Student: Which surface of the target does this binder cover? The target is large ribosomal subunit protein uL30m, and the binder is a 71-residue minibinder.

Target sequence: MLPSSSRLSAPTHHLITLLRAPIGLPPVASRTLESLGLYRRHQSVLHRFDPTVAGKILRVKELVGVRNVSEEEGNRAIWMSTRGRKEGSGVEVSGRAYGGGKGAEA

Starting binder: SEREVIYQVLIALLMMPGMRRKVGVSKEDYDPENFDSQEDLVNYVMRKRGLSFDQLMAIAEEIIAELEAAD

Predicted starting complex, target first:
């Protein structure tokens, strides 16, 4: 019987966010970011706890931000980051479907 | 910050049996319910085993290097 409705859920994944481009750094920094799947600033990726991923993070620790999260929390964070970061990612904002109509929205 | 990144990595590594064995901690030593923050958990492990932060980082790097070499 596991009544573990605890608020401190055990994390299982790293949520890694590229914060700075590796400009002026050796090629190993760029390769490390690419192996993590990070190609653009402010992109986030989710990686399971793994020593290899941990080593890559430490190699680029000055360029990235990391949060330890559950898989669901990480997926939600990535989805929300994509929606609000670039203008093209939003749901159709029907405020002005064009010409000021509300348009049918879903 | 870089310091926060390092702490997140250390916590994840301490959940792994190889790191636990080298550090000499048990599963109870990294139970998040016993600590208010992840930093407190890492500091507790260092105090309990008499390890400096540098020693803990050296163990972590050794494990990572072993896995990278096998990769």
């Amino acid at each position: 019987m596991l009544p573990s409705s605890s608020r401190l859920s055990a994390p299982t994944h790293h949520l890694i966010t590229l914060l700075r481009a590796p400009i002026g750094l050796p090629p190993v920094a760029s390769r490390t970011l690419e192996s993590l799947g990070l190609y653009r600033r402010h992109q986030s990726v989710l990686h399971r706890f793994d020593p290899t991923v941990a080593g890559k993070i430490l190699r680029v620790k000055e360029l990235v931000g990391v949060r330890n999260v559950s898989e669901e929390e990480g997926n939600r964070a990535i989805w929300m980051s994509t929606r609000g970061r670039k203008e093209g990612s939003g749901v159709e904002v029907s405020g002005r479907a064009y010409g000021g109509g509300k348009g049918a929205e879903a | 910050s870089e310091r926060e990144v390092i702490y997140q990595v250390l916590i994840a590594l301490l959940m792994m049996p190889g790191m636990r064995r080298k550090v000499g901690v048990s599963k109870e030593d990294y139970d998040p319910e016993n600590f208010d923050s992840q930093e407190d958990l890492v500091n507790y492990v260092m105090r309990k085993r008499g390890l400096s932060f540098d020693q803990l980082m050296a163990i972590a790097e050794e494990i990572i290097a072993e896995l990278e070499a096998a990769d």

Tutor: It covers a largely hydrophobic patch running from target Phe49 and Pro51 along a helix bearing Ala54, Leu58 and Lys61, and onto a strand with Val66 and Asn68. The binder's first helix supplies most of the contacts, helped by Met16 in the following loop and by Ile64 and Leu67 in its fourth helix. All structures and binding effects here are computed predictions, with no experimental measurement behind them. Each step is compared with the baseline, the best design up to that point.

Student: Briefly, what do V5Q and L13F together do to binding?

Tutor: They are predicted to impair it. In the binder's first helix, Val5 rests on target Lys61 and Val66, and Leu13 on target Pro51 and Ala54. With both swaps, the binder cannot be placed reliably, so the new contacts are unknown. Added polarity or added bulk could be responsible, but this step cannot separate them. The start remains the baseline.

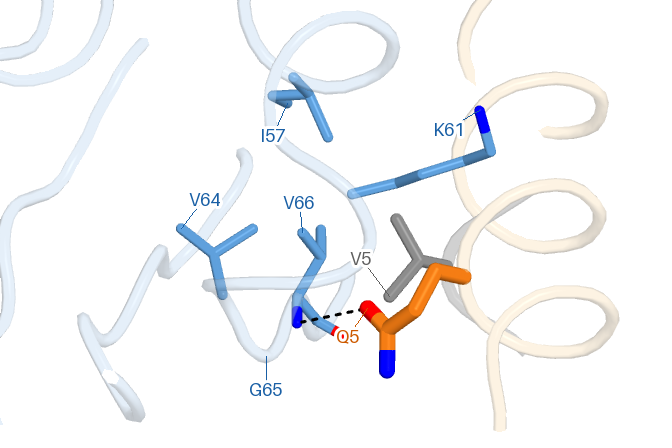
V5Q near target Ile57, Lys61 and Val66, with the old side chain gray, the new one orange and the target's residues blue. Each close-up shows one of several predicted models, with close polar atoms joined by dashes; the discussion ignores those that don't recur across predictions.

Student: If M16N goes into the binder, is the complex more or less stable?

Tutor: About equally stable, by prediction. Binder Met16 lies against target Phe49, Asp50 and Pro51, whereas the shorter, polar asparagine only grazes Pro51. That suggests this loop's packing contributes little. The baseline keeps methionine.

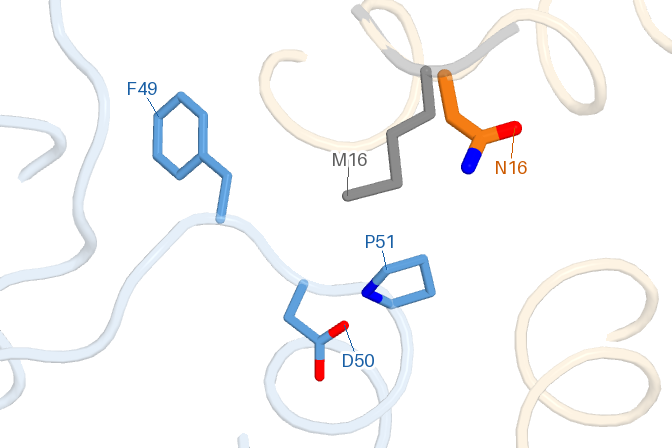
M16N beside target Phe49, Asp50 and Pro51.

Student: What is the expected effect of V5M on binding?

Tutor: It is expected to diminish binding. Methionine still meets target Lys61 and Val66, but binder Glu2 loses its packing against target Glu62, and binder Gln8 against Val66. The longer side chain may unsettle its neighbours where compact valine fits neatly. Val5 stays.

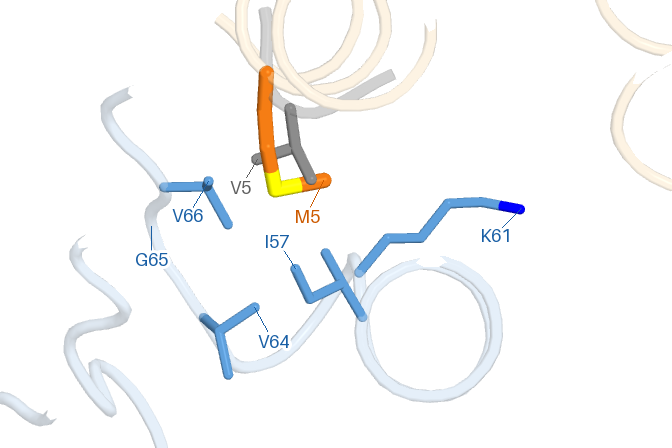
V5M among target Ile57, Lys61, Val64 and Val66.

Student: In short, how does Q38T affect binding?

Tutor: No real effect is predicted. Gln38, in the binder's third helix, only brushes target Asn68, and threonine makes no lasting contact. A backbone hydrogen bond appears between binder Glu33 and target Arg7, without evident benefit. The swap is not kept.

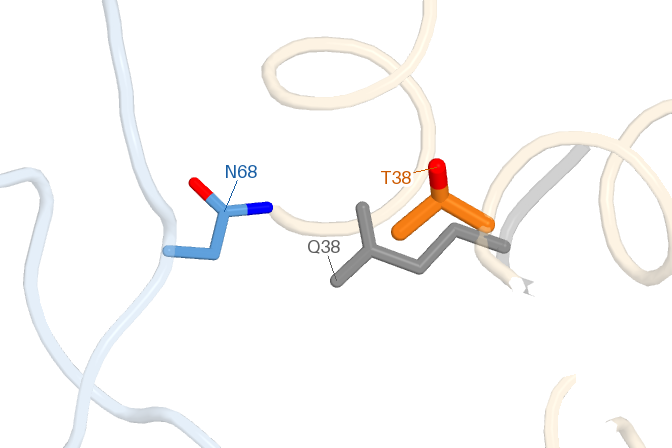
Q38T with target Asn68.

Student: Would I63F make the complex more or less stable?

Tutor: More stable, as modelled. Ile63, in the binder's fourth helix, has no consistent contact with the target, while phenylalanine just reaches target Pro51. Aromatic rings often sit well against proline, though so light a touch hardly explains the gain. Phe63 joins the baseline.

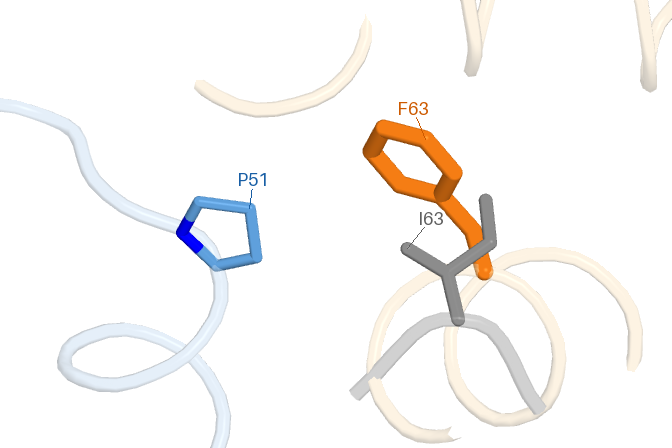
I63F with target Pro51.

Student: What does Q8M do to binding?

Tutor: Essentially nothing, the prediction says. Gln8, in the binder's first helix, lies against target Val66 and Asn68 and hydrogen-bonds to Asn68 through both side chain and backbone. Methionine keeps the packing and the backbone bond but loses the side-chain bonds. Binder Gln38 gains a hydrogen bond to Asn68, which may compensate. The baseline retains Gln8.

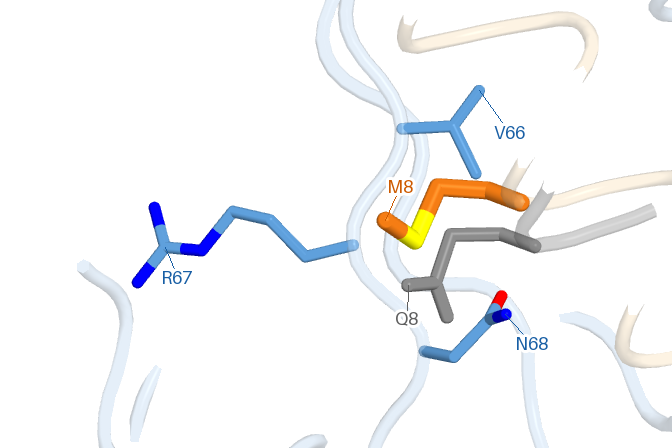
Q8M alongside target Val66, Arg67 and Asn68.

Student: With E2P, is the complex more or less stable?

Tutor: Its computed stability is about the same. Binder Glu2 touches target Lys61 and Glu62, close to the latter's negative charge. Proline keeps both contacts without the like-charge pairing, and is often tolerated at the start of a helix, as here. The baseline is unchanged.

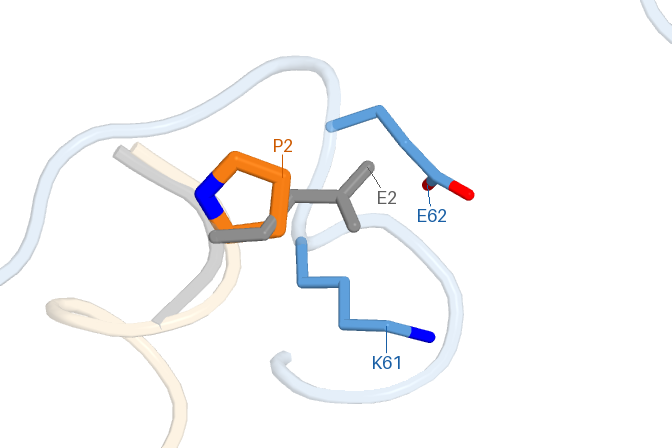
E2P next to target Lys61 and Glu62.

Student: What effect should I expect from E2K?

Tutor: Expect no appreciable change in binding. Lysine also rests against target Lys61 and Glu62. With negative, neutral and positive residues faring alike, charge seems unimportant here, perhaps because the target presents both signs side by side. Binder Glu2 stays.

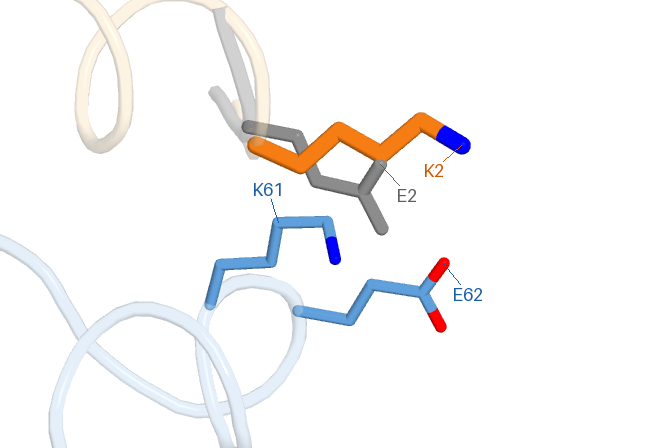
E2K next to target Lys61 and Glu62.

Student: Briefly, I11Y and binding?

Tutor: It improves predicted binding. Ile11, in the binder's first helix, only skims target Asn68. Tyrosine reaches target Pro11 and Phe49, both suitable partners for an aromatic ring. Binder Gln38 also settles against Asn68 and hydrogen-bonds to it, so the benefit may be partly indirect. Tyr11 is carried forward.

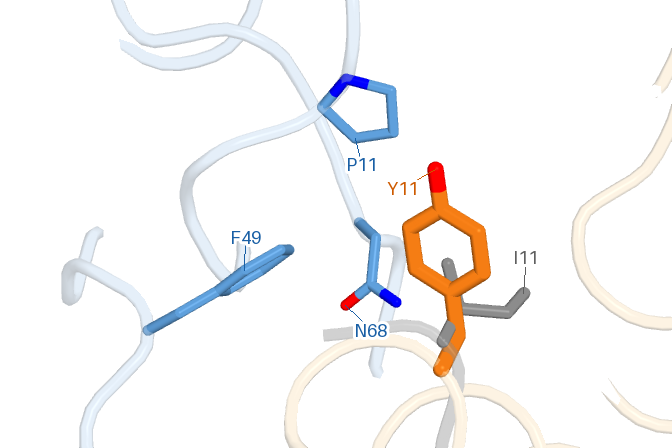
I11Y with target Pro11, Phe49 and Asn68.

Student: If A12L goes in, is the complex more or less stable?

Tutor: Far less stable, by prediction. Ala12, in the binder's first helix, sits against target Phe49. Leucine adds contact with target His14, but binder Leu13, Met15 and Met16 lose their packing against target Ala54, Phe49 and Asp50, respectively. The extra bulk probably props the helix away from the surface. Ala12 stays.

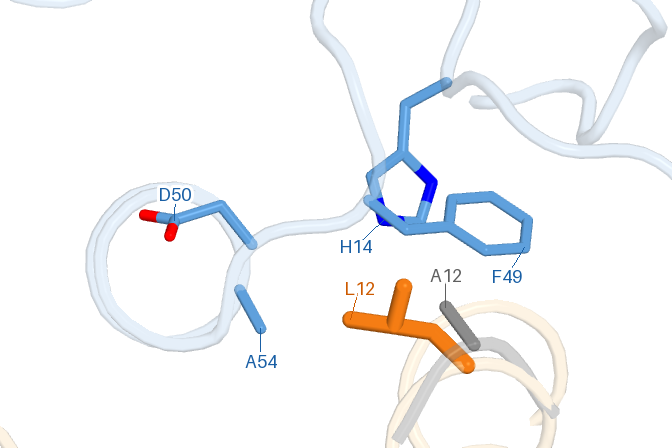
A12L among target His14, Phe49, Asp50 and Ala54.

Student: What is L67A expected to do?

Tutor: It is expected to enhance binding greatly. Both leucine and alanine touch target Pro51 from the binder's fourth helix, but with alanine, binder Glu68 also comes against target Thr52. A smaller side chain plausibly lets this helix sit closer. Ala67 enters the baseline.

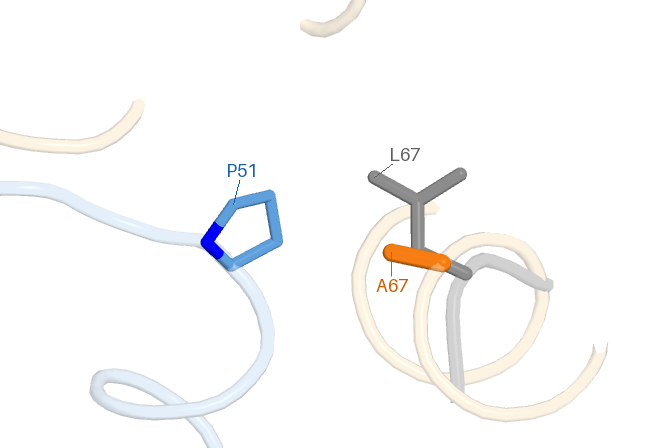
L67A beside target Pro51.

Student: On this baseline, what does A12L do to binding?

Tutor: It severely impairs predicted binding. Leucine again touches target His14 as well as Phe49, and this time binder Gln8 loses its hydrogen bond to the backbone of target Asn68. Different contacts suffer, but both results point to limited room around binder Ala12, which is retained.

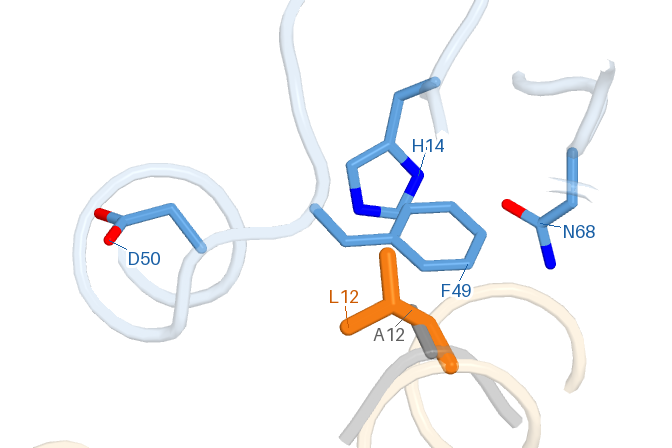
A12L with target His14, Phe49, Asp50 and Asn68.

Student: Would I64Q with A67S leave the complex more or less stable?

Tutor: Much less stable, as computed. Binder Ile64 covers target Ala54 and Gly55; glutamine keeps Gly55 but trades Ala54 for Pro51. Binder Ser67 touches Pro51 as alanine does, and binder Val5 gains contact with target Val64. Polar groups may be costly to bury against this nonpolar patch, but neither swap can be blamed individually. Both are dropped.

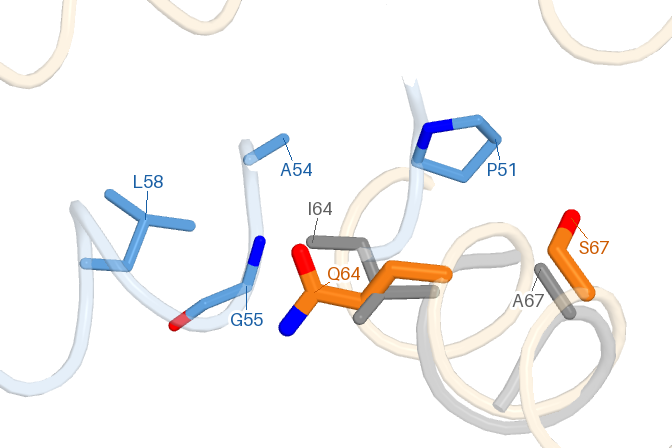
I64Q and A67S near target Pro51, Ala54, Gly55 and Leu58.

Student: What is the expected effect of E4Y together with D71Q?

Tutor: The pair is expected to enhance binding. Glu4, in the binder's first helix, has no stable target contact, and tyrosine merely grazes target Val66. At the binder's tail, Asp71 hardly reaches target Thr52, while the longer glutamine lies against it and forms a hydrogen bond. That is the more visible change, but neither swap is tested alone. Both join the baseline.

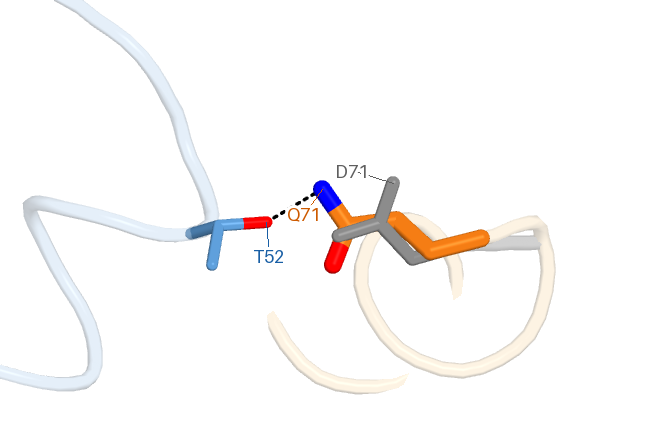
D71Q beside target Thr52.

Student: How does A12E affect binding?

Tutor: It is predicted to impair it. Glutamate keeps alanine's contact with target Phe49, presses against target His14, and hydrogen-bonds to His14 and the backbone of target Asp50. Those bonds apparently fail to repay the cost of fitting a larger, charged group into a tight space. The baseline keeps Ala12.

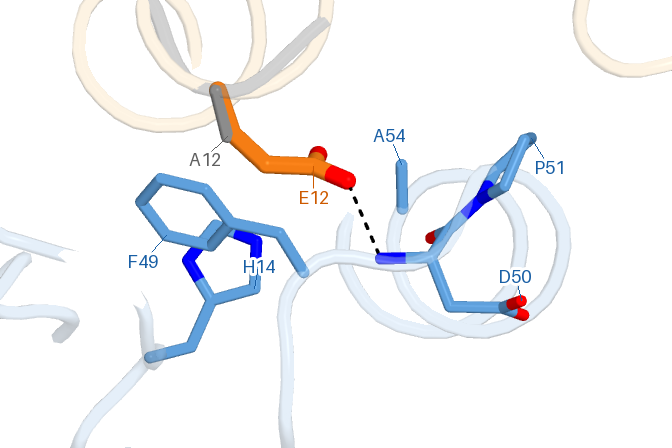
A12E among target His14, Phe49, Asp50 and Pro51.

Student: And with A12G, is the complex more or less stable?

Tutor: About equally stable in the model. Glycine gives up alanine's packing and only brushes target His14, Phe49 and Asn68. Binder Tyr11 regains a contact with Phe49 that the current baseline lacks, while binder Glu68 and Gln71 lose their packing against target Thr52. Going smaller seems tolerated but brings no advantage, so Ala12 stays.

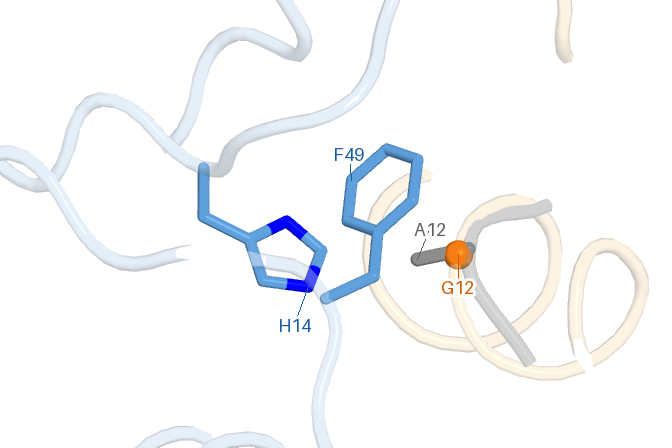
A12G near target His14 and Phe49.

Student: Which design is best overall?

Tutor: The one carrying E4Y, I11Y, I63F, L67A and D71Q. Its predicted binding is far better than the start's, and its interface is modelled with confidence.

Its sequence: SERYVIYQVLYALLMMPGMRRKVGVSKEDYDPENFDSQEDLVNYVMRKRGLSFDQLMAIAEEFIAEAEAAQ

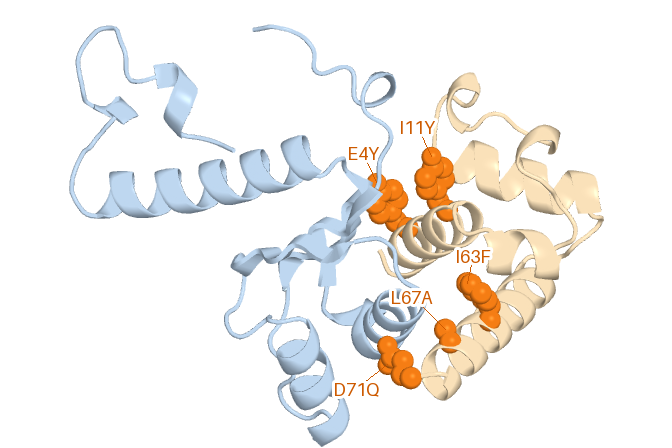
The whole final complex, with the target pale blue, the binder pale orange and the side chains that differ from the start as orange spheres.

Student: So what does this target want from a binder?

Tutor: The predictions favor a close-fitting nonpolar core. In the binder's first helix, Val5 and Ile6 meet target Lys61, Val9 and Leu13 cover the area around target Ala54, and Ala12 and Met15 meet target Phe49. In the fourth helix, binder Ile64 covers target Ala54 and Gly55. Small side chains suit two binder positions: alanine or glycine at 12, and alanine at 67, facing target Pro51.

Around that core, they favor aromatic rings at binder positions 11 and 63, against target Pro11 and Pro51, and binder Tyr4 and Gln71 as a pair. Polar links complete the interface: binder Gln8 and Gln38 bond to target Asn68, Gln71 bonds to target Thr52, and binder Glu68 forms a salt bridge with target Arg59. Binder positions 2, 8, 16 and 38 tolerate the swaps tried.

The things to avoid in the binder are leucine or glutamate at 12, methionine at 5, a return to leucine at 67, and the pairs V5Q with L13F and I64Q with A67S. Where space looks tight, the predictions favor a small side chain even over one that makes extra contacts.